The starting design is a helical minibinder of 75 residues, set against a response regulatory domain-containing protein from unclassified Candidatus Omnitrophota. All structures and binding outcomes here come from computer prediction, not from measurement.

Target: MAKILLVDDDVEFGIAFSKILKSEGHKPAVALNTAEGLKTLGKEKFDIIFADLSMPGENGLVLLEKSKKGFPDIPVVMITAFGDWDVYAKAIEKGAVKFVNKPVKKEEIVQIIKDVLAP

Starting design: MNAYVRRLAEEDPGGYRRLRRFLAENPEAYQRILRVAKALHAGERNPEMAEFLRVLVMHLKGLIEEVEAEERRRQ

Backbone model:
């Protein structure tokens, strides 16, 4: 069982993602933007962060940067669509540990959590 | 210029310029960025993401070579 934060402005994706995590015995929390995500990180302990790179502006990269500064031990998985190469390079430079493309399948989420949290 | 960088510059010139600028602004980090990109590719289970990461590695390699070649010419 892991405590998992999703930061994504897509409400319907957040609902679906939470249902998948709960069905697998995990505890999800959802934030709709970087400011909410950072507040939630300050209130609760998390094992992994999933952050949407496609949120408006550089919201996903800001979340990654600030979470690594304040909570360096929490791995961050970037959720994205294929596209901007410089954004991927920036995320790698800032410490992202994994990328996953939308649409995200249940088995991919389950496997990523296993791989990222493996001892 | 390798074929991946040429294709990037021709098909997405804005993306080419942004990636090149980012690398030029972070010269001390680009070998680390390349190493991490290679590791992410090697560990990737999804075939579409694996191919995407392979192409990212090729873009990074080609652009780093261009930046290094420019540095040598300035000496």
């Amino acid at each position: 069982m892991a405590k998992i934060l999703l930061v994504d402005d897509d409400v319907e994706f957040g609902i679906a993602f939470s249902k998948i995590l709960k069905s697998e015995g995990h505890k999800p929390a959802v934030a709709l933007n970087t400011a909410e995500g950072l507040k939630t990180l300050g209130k609760e302990k998390f094992d992994i962060i999933f952050a949407d790179l496609s949120m408006p502006g550089e919201n996903g990269l800001v979340l990654l940067e600030k979470s690594k500064k304040g909570f360096p031990d929490i791995p961050v998985v970037m959720i994205t669509a294929f596209g901007d190469w410089d954004v991927y390079a920036k995320a790698i430079e800032k410490g992202a540990v994994k990328f996953v493309n939308k649409p995200v399948k249940k088995e991919e989420i389950v496997q990523i959590i296993k791989d990222v949290l493996a001892p | 210029m390798n074929a991946y960088v040429r294709r990037l510059a021709e098909e997405d010139p804005g993306g080419y310029r942004r990636l090149r600028r980012f690398l030029a602004e972070n010269p001390e980090a680009y070998q680390r960025i390349l190493r991490v990109a290679k590791a992410l590719h090697a560990g990737e289970r999804n075939p579409e993401m694996a191919e995407f990461l392979r192409v990212l590695v090729m873009h990074l390699k080609g652009l780093i070579e261009e930046v290094e070649a420019e540095e040598r010419r300035r000496q």

Binder helix 2 lays Leu19 against target Trp85 and Asp86, and Phe22 against Ala89, Lys90 and Glu93, while Arg18 forms salt bridges with Asp84 and Asp86. Helix 3 covers target Ile92 with Ile33, Val36 and Leu40, and its Arg32 pairs with Glu93. The following loop joins binder Glu44, Arg45 and Asn46 to target Lys98, Asp115 and Glu108, respectively. In helix 4, Met49 rests on target Phe82 and the strand from Phe99 to Asn101, while Phe52, Val55, Leu56 and His59 gather around Trp85.

Each design is compared with its parent, the best design so far. Mutations are always in the binder, and residues numbered 80 or above belong to the target.

## Design 1: Leu19Ala

The predicted affinity conferred by Leu19Ala trails the parent's by a wide margin. Alanine still touches target Trp85 and Asp86, but a lone methyl group probably fills too little of the space beside the tryptophan ring.

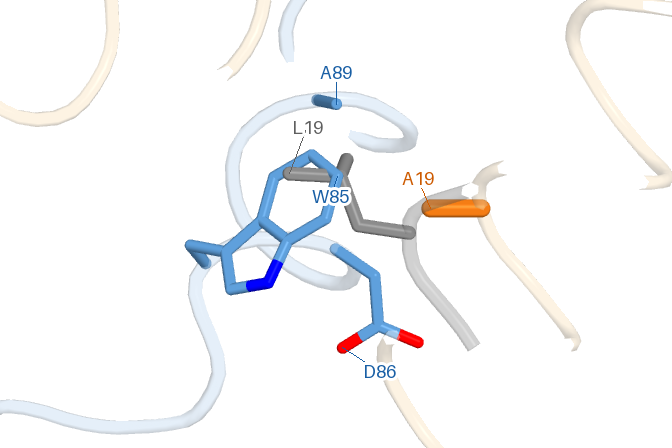
Leu19Ala beside target Trp85, Asp86 and Ala89, with the old side chain in gray, the new one in orange and target residues in blue. Here and below, any dashes link polar atoms that lie close in one sampled model; the description keeps to bonds found in a majority of the models.

## Design 2: Leu19Ile

The Leu19Ile variant is expected to show much weaker binding than the parent. It cannot be placed reliably on the target, so its contacts are unknown. Isoleucine matches leucine in size but branches nearer the backbone, which suggests that shape matters beside Trp85.

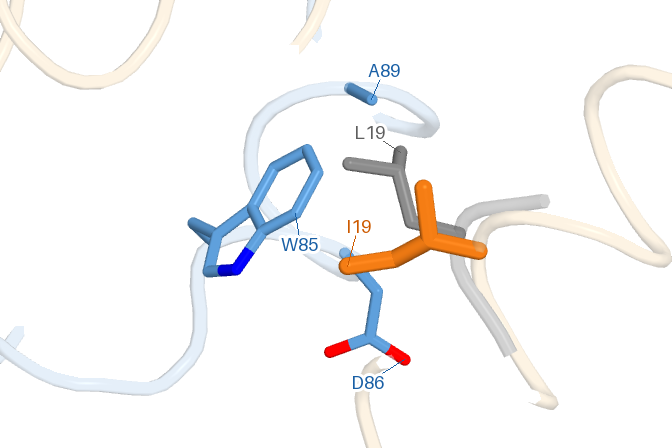
Leu19Ile with target Trp85, Asp86 and Ala89.

## Design 3: Leu56Met

Carrying Leu56Met, the binder is predicted to attach less firmly. Leucine rests on target Trp85, and methionine also reaches Tyr88, Ala89 and Ile92. The wider reach does not explain the loss, though a flexible chain may fit less snugly than compact leucine.

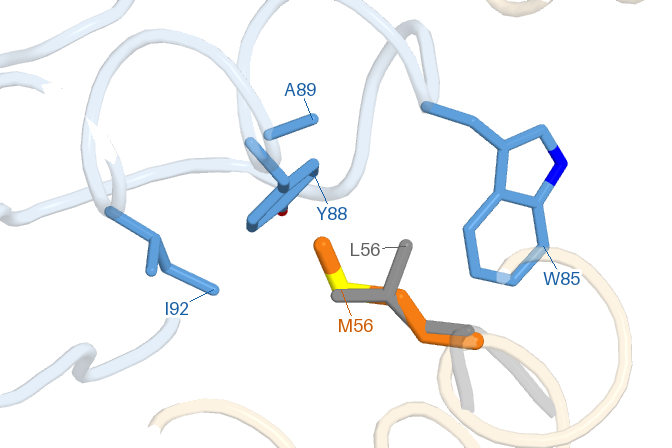
Leu56Met among target Trp85, Tyr88, Ala89 and Ile92.

## Design 4: Ile33Val/Leu56Asn

Due to Ile33Val/Leu56Asn, the modelled interaction is severely undermined. No dependable binding arrangement emerges. Valine shortens the side chain that meets target Ile92 and Glu93, and asparagine puts a polar amide where leucine meets Trp85. Either could be responsible.

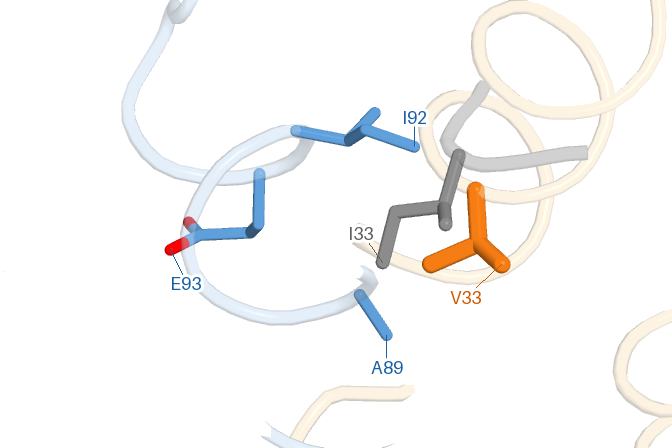
Ile33Val laid onto the parent's pose, near target Ala89, Ile92 and Glu93.

## Design 5: Ile33Lys/Leu40Tyr

With Ile33Lys/Leu40Tyr, the binder is predicted to bind far less tightly. Its position becomes uncertain. Both original residues touch target Ile92, and Leu40 also meets Phe99. Lysine may bury a charge and tyrosine may crowd the site, but their effects cannot be separated.

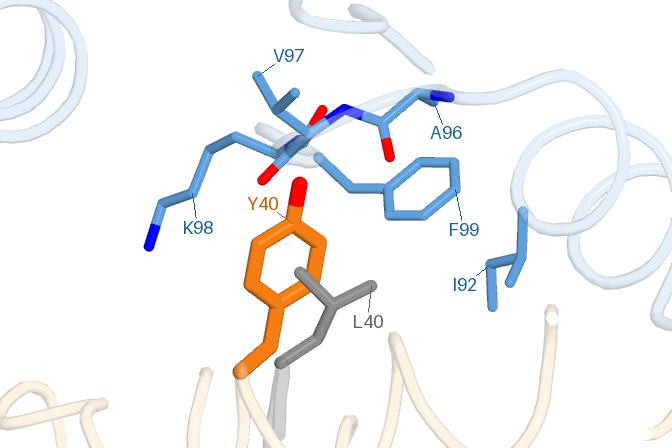
Leu40Tyr laid onto the parent's pose, near target Ile92, Ala96, Val97, Lys98 and Phe99.

## Design 6: Leu19Arg

The Leu19Arg variant binds much less strongly than the parent in the prediction. Arginine might seem suited to target Asp86, yet the complex has no trustworthy geometry. Together with alanine and isoleucine, this suggests that position 19 needs leucine's particular nonpolar shape.

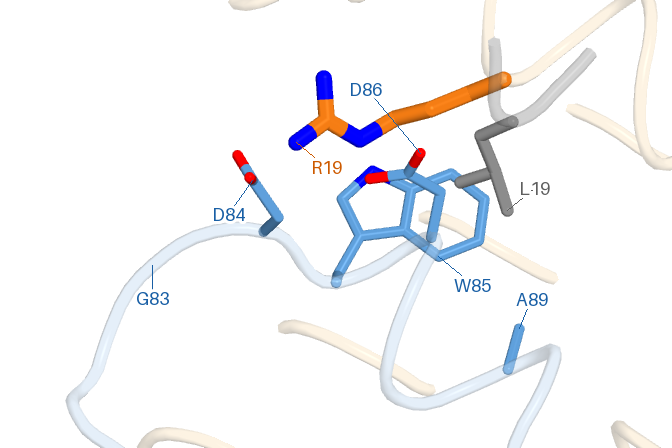
Leu19Arg with target Gly83, Asp84, Trp85, Asp86 and Ala89.

## Design 7: Leu60Val

The computed affinity conferred by Leu60Val falls far below the parent's. Leu60, in helix 4, only grazes target Ala89. Valine loses that touch, and binder Ile33 now meets Ala89. So small a contact change hardly explains the loss; perhaps leucine supports the binder's own fold.

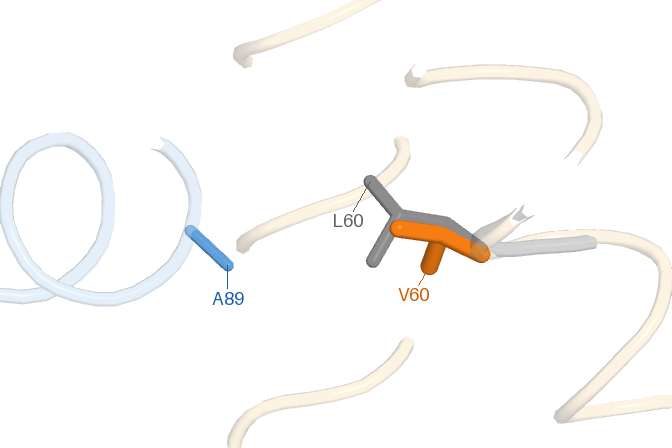
Leu60Val near target Ala89.

## Design 8: Ala50Arg

The Ala50Arg variant is expected to show stronger binding than the parent. Neither residue at this helix 4 position keeps contact with the target, and the salt bridge from binder Arg32 to target Glu93 disappears. The contacts do not account for the gain, which may be indirect. Ala50Arg is carried forward in the new parent.

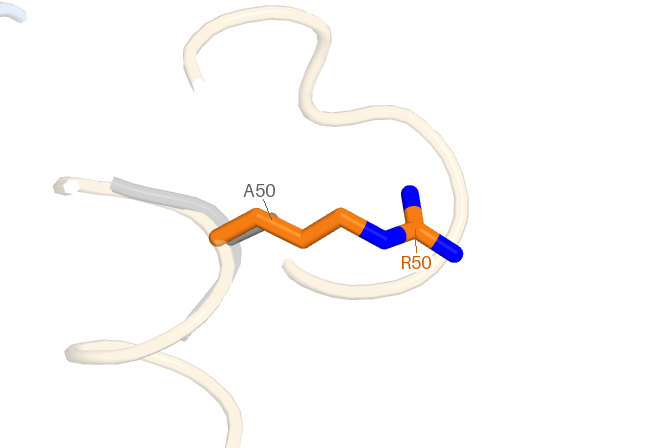
Ala50Arg, with no target residue close enough to be drawn.

## Design 9: Glu44Gly

Carrying Glu44Gly, the binder is predicted to attach far less firmly. The carboxylate that pairs with target Lys98 is gone, and the binder's placement is in doubt. Glycine may also loosen the loop, so the salt bridge need not be the whole explanation.

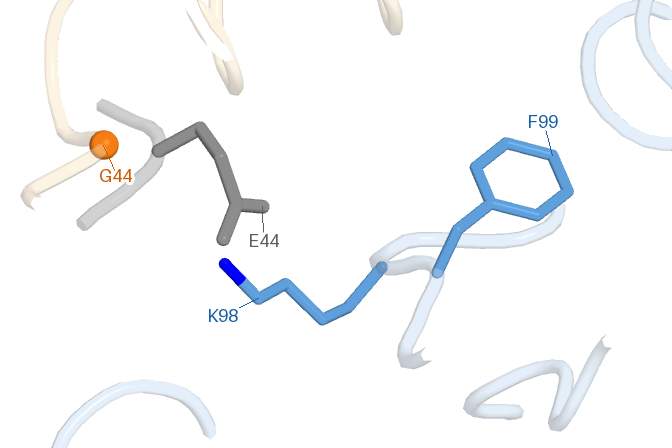
Glu44Gly laid onto the parent's pose, near target Lys98 and Phe99.

## Design 10: Arg18Lys

Due to Arg18Lys, the modelled interaction is greatly weakened. Lysine keeps the salt bridge to target Asp84 and still leans on Asp86, but no longer pairs with its charge. Arginine's broad guanidinium group probably spans the two carboxylates in a way that a single amino group cannot.

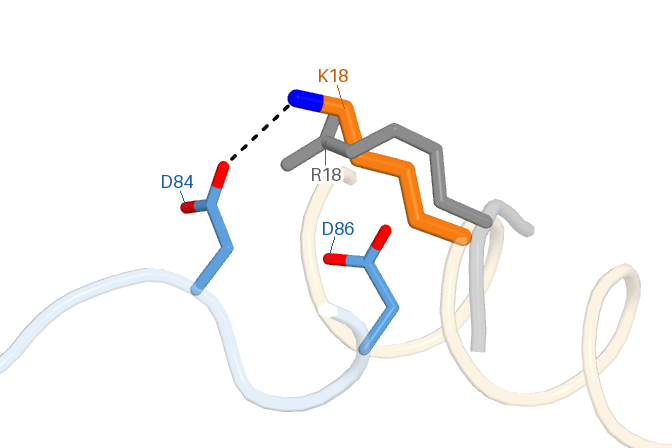
Arg18Lys with target Asp84 and Asp86.

## Design 11: Tyr30Gln/Val67Leu

With Tyr30Gln/Val67Leu, the binder is predicted to bind about as tightly as the parent. These positions, in helices 3 and 4, make no lasting target contact before or after, which fits the neutral result. The pair is not kept.

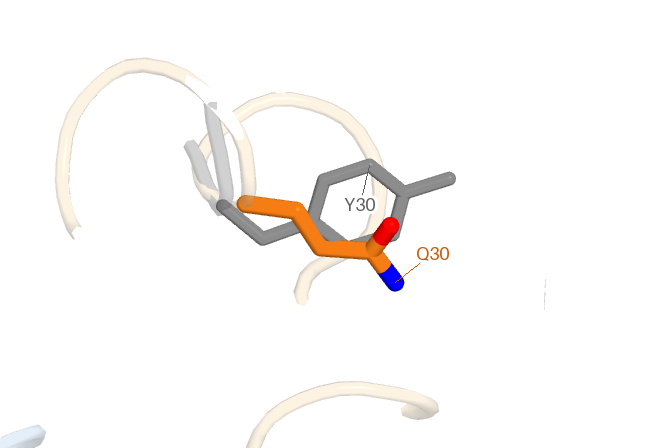
Tyr30Gln, with no target residue near enough to be drawn.

## Design 12: Leu56Gly

The Leu56Gly variant is computed to bind less strongly than the parent. Glycine only brushes target Trp85, where leucine sits against the ring, and it may also destabilize helix 4. Since methionine loses ground too, the position seems to favor leucine's fit over mere reach.

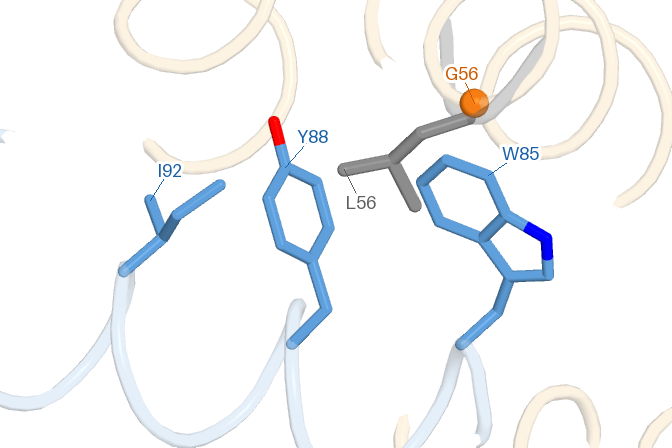
Leu56Gly near target Trp85, Tyr88 and Ile92.

## Design 13: Asn26Arg/Leu40Met

The predicted affinity conferred by Asn26Arg/Leu40Met exceeds that of the parent. Asn26, in the loop after helix 2, scarcely reaches target Glu93, whereas arginine lies along it and forms a salt bridge. Met40 keeps leucine's contacts with Ile92 and Phe99 and adds Val97. Charge pairing and extra nonpolar contact could each help, but neither is tested alone. Both mutations join Ala50Arg in the new parent.

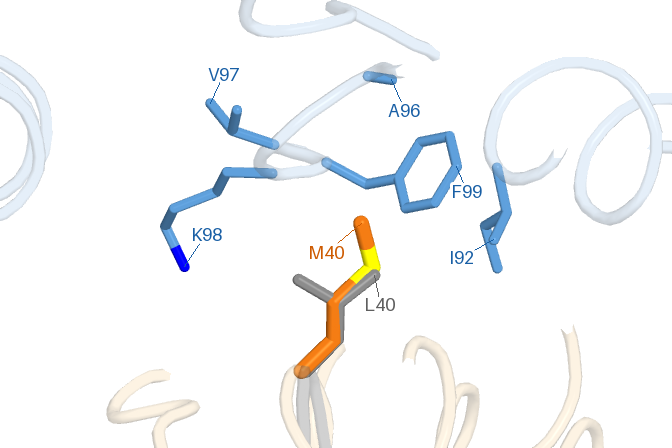
Leu40Met with target Ile92, Ala96, Val97, Lys98 and Phe99.

## Design 14: Phe52Gln/Val55Tyr

The Phe52Gln/Val55Tyr variant is expected to show binding on par with the parent. Glutamine keeps phenylalanine's contact with target Phe82, gives up Trp85 and Tyr88, and hydrogen bonds to Asn101. Tyr55 stays on Trp85, while binder Leu56 picks up Tyr88. Gains and losses may cancel, and the parent stands.

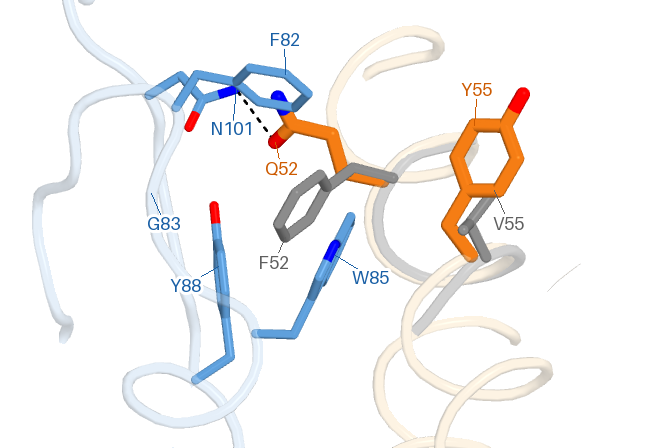
Phe52Gln/Val55Tyr with target Phe82, Gly83, Trp85, Tyr88 and Asn101.

## Design 15: Phe22Ser/Met49Asn

Carrying Phe22Ser/Met49Asn, the binder is predicted to attach much less firmly. Serine abandons target Ala89, Lys90 and Glu93. Asparagine trades methionine's contacts with Phe82, Phe99 and Val100 for hydrogen bonds to Asn101 and Glu108. Elsewhere, binder Ile33 gains Ala89, but Arg18 loses its bridge to Asp84 and its close fit against Asp86, and Arg26 no longer lies along Glu93. The new hydrogen bonds apparently cannot repay these losses, though neither mutation can be singled out.

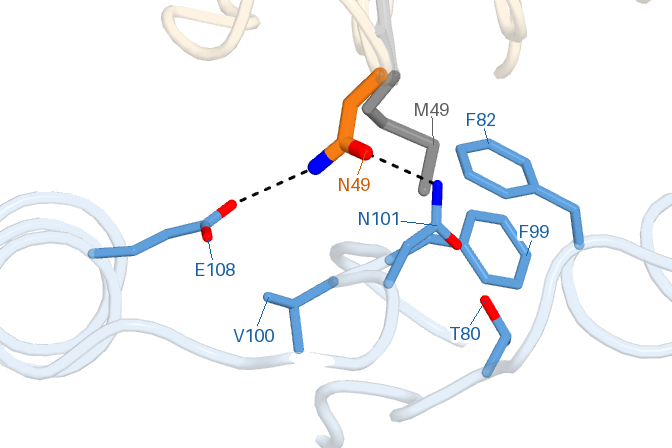
Met49Asn with target Thr80, Phe82, Phe99, Val100, Asn101 and Glu108.

## Design 16: Phe52Met

Under Phe52Met, the modelled interaction is essentially undisturbed. Methionine holds target Trp85 and Tyr88 but releases Phe82, and binder Leu56 again picks up Tyr88. As design 14 also suggests, position 52 does not seem to require a ring. The parent keeps phenylalanine.

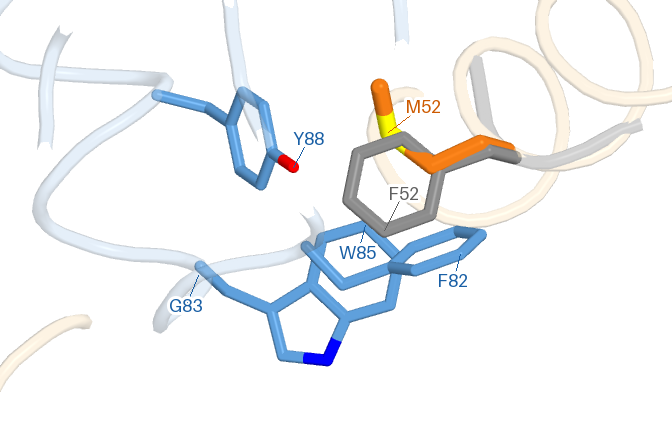
Phe52Met with target Phe82, Gly83, Trp85 and Tyr88.

## Design 17: Arg32Asp/Met49Phe

With Arg32Asp/Met49Phe, the binder is predicted to bind far less tightly. The complex is too uncertain for new contacts to be read. In the parent, Arg32 only skims target Ile92 and Glu93, but aspartate could repel the glutamate. A rigid ring may also fit poorly where Met49 lies against Phe82 and Phe99. Either could be the cause.

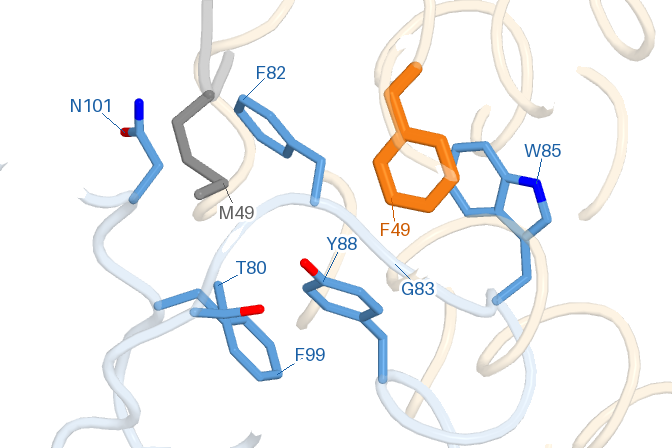
Met49Phe laid onto the parent's pose, near target Thr80, Phe82, Gly83, Trp85, Tyr88, Phe99 and Asn101.

## What the predictions favor

The best design overall is design 13, carrying Asn26Arg/Leu40Met/Ala50Arg. It is predicted to bind far more strongly than the start, and its interface is modelled with confidence.

Final design: MNAYVRRLAEEDPGGYRRLRRFLAERPEAYQRILRVAKAMHAGERNPEMREFLRVLVMHLKGLIEEVEAEERRRQ

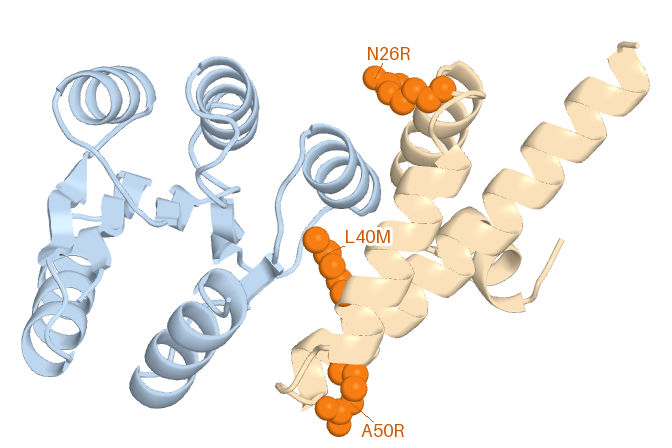
The whole final complex, with the target in pale blue, the binder in pale orange and side chains that differ from the start as orange spheres.

The predictions favor well-fitted nonpolar side chains over the target's hydrophobic surface. Around target Trp85, that means leucine at binder positions 19 and 56, with more freedom at 52. Ile33, Val36 and Met40 cover target Ile92, Phe22 lies over Ala89, and Met49 sits between Phe82 and the Phe99 strand. The evidence for 22, 33, 40 and 49 comes only from paired mutations, and Val36 is untested.

Around that surface, they favor complementary charges: binder Arg18 for target Asp84 and Asp86, Glu44 for Lys98, and probably Arg26 for Glu93. Leu60 and Arg50 are also preferred, although they make little or no target contact.

The changes to avoid are shrinking, reshaping or charging Leu19, shortening Leu60, replacing Leu56 with methionine or glycine, substituting lysine for Arg18, and removing the side chain of Glu44. Polar replacements at the nonpolar contacts call for caution, and touching more target residues does not by itself improve predicted binding.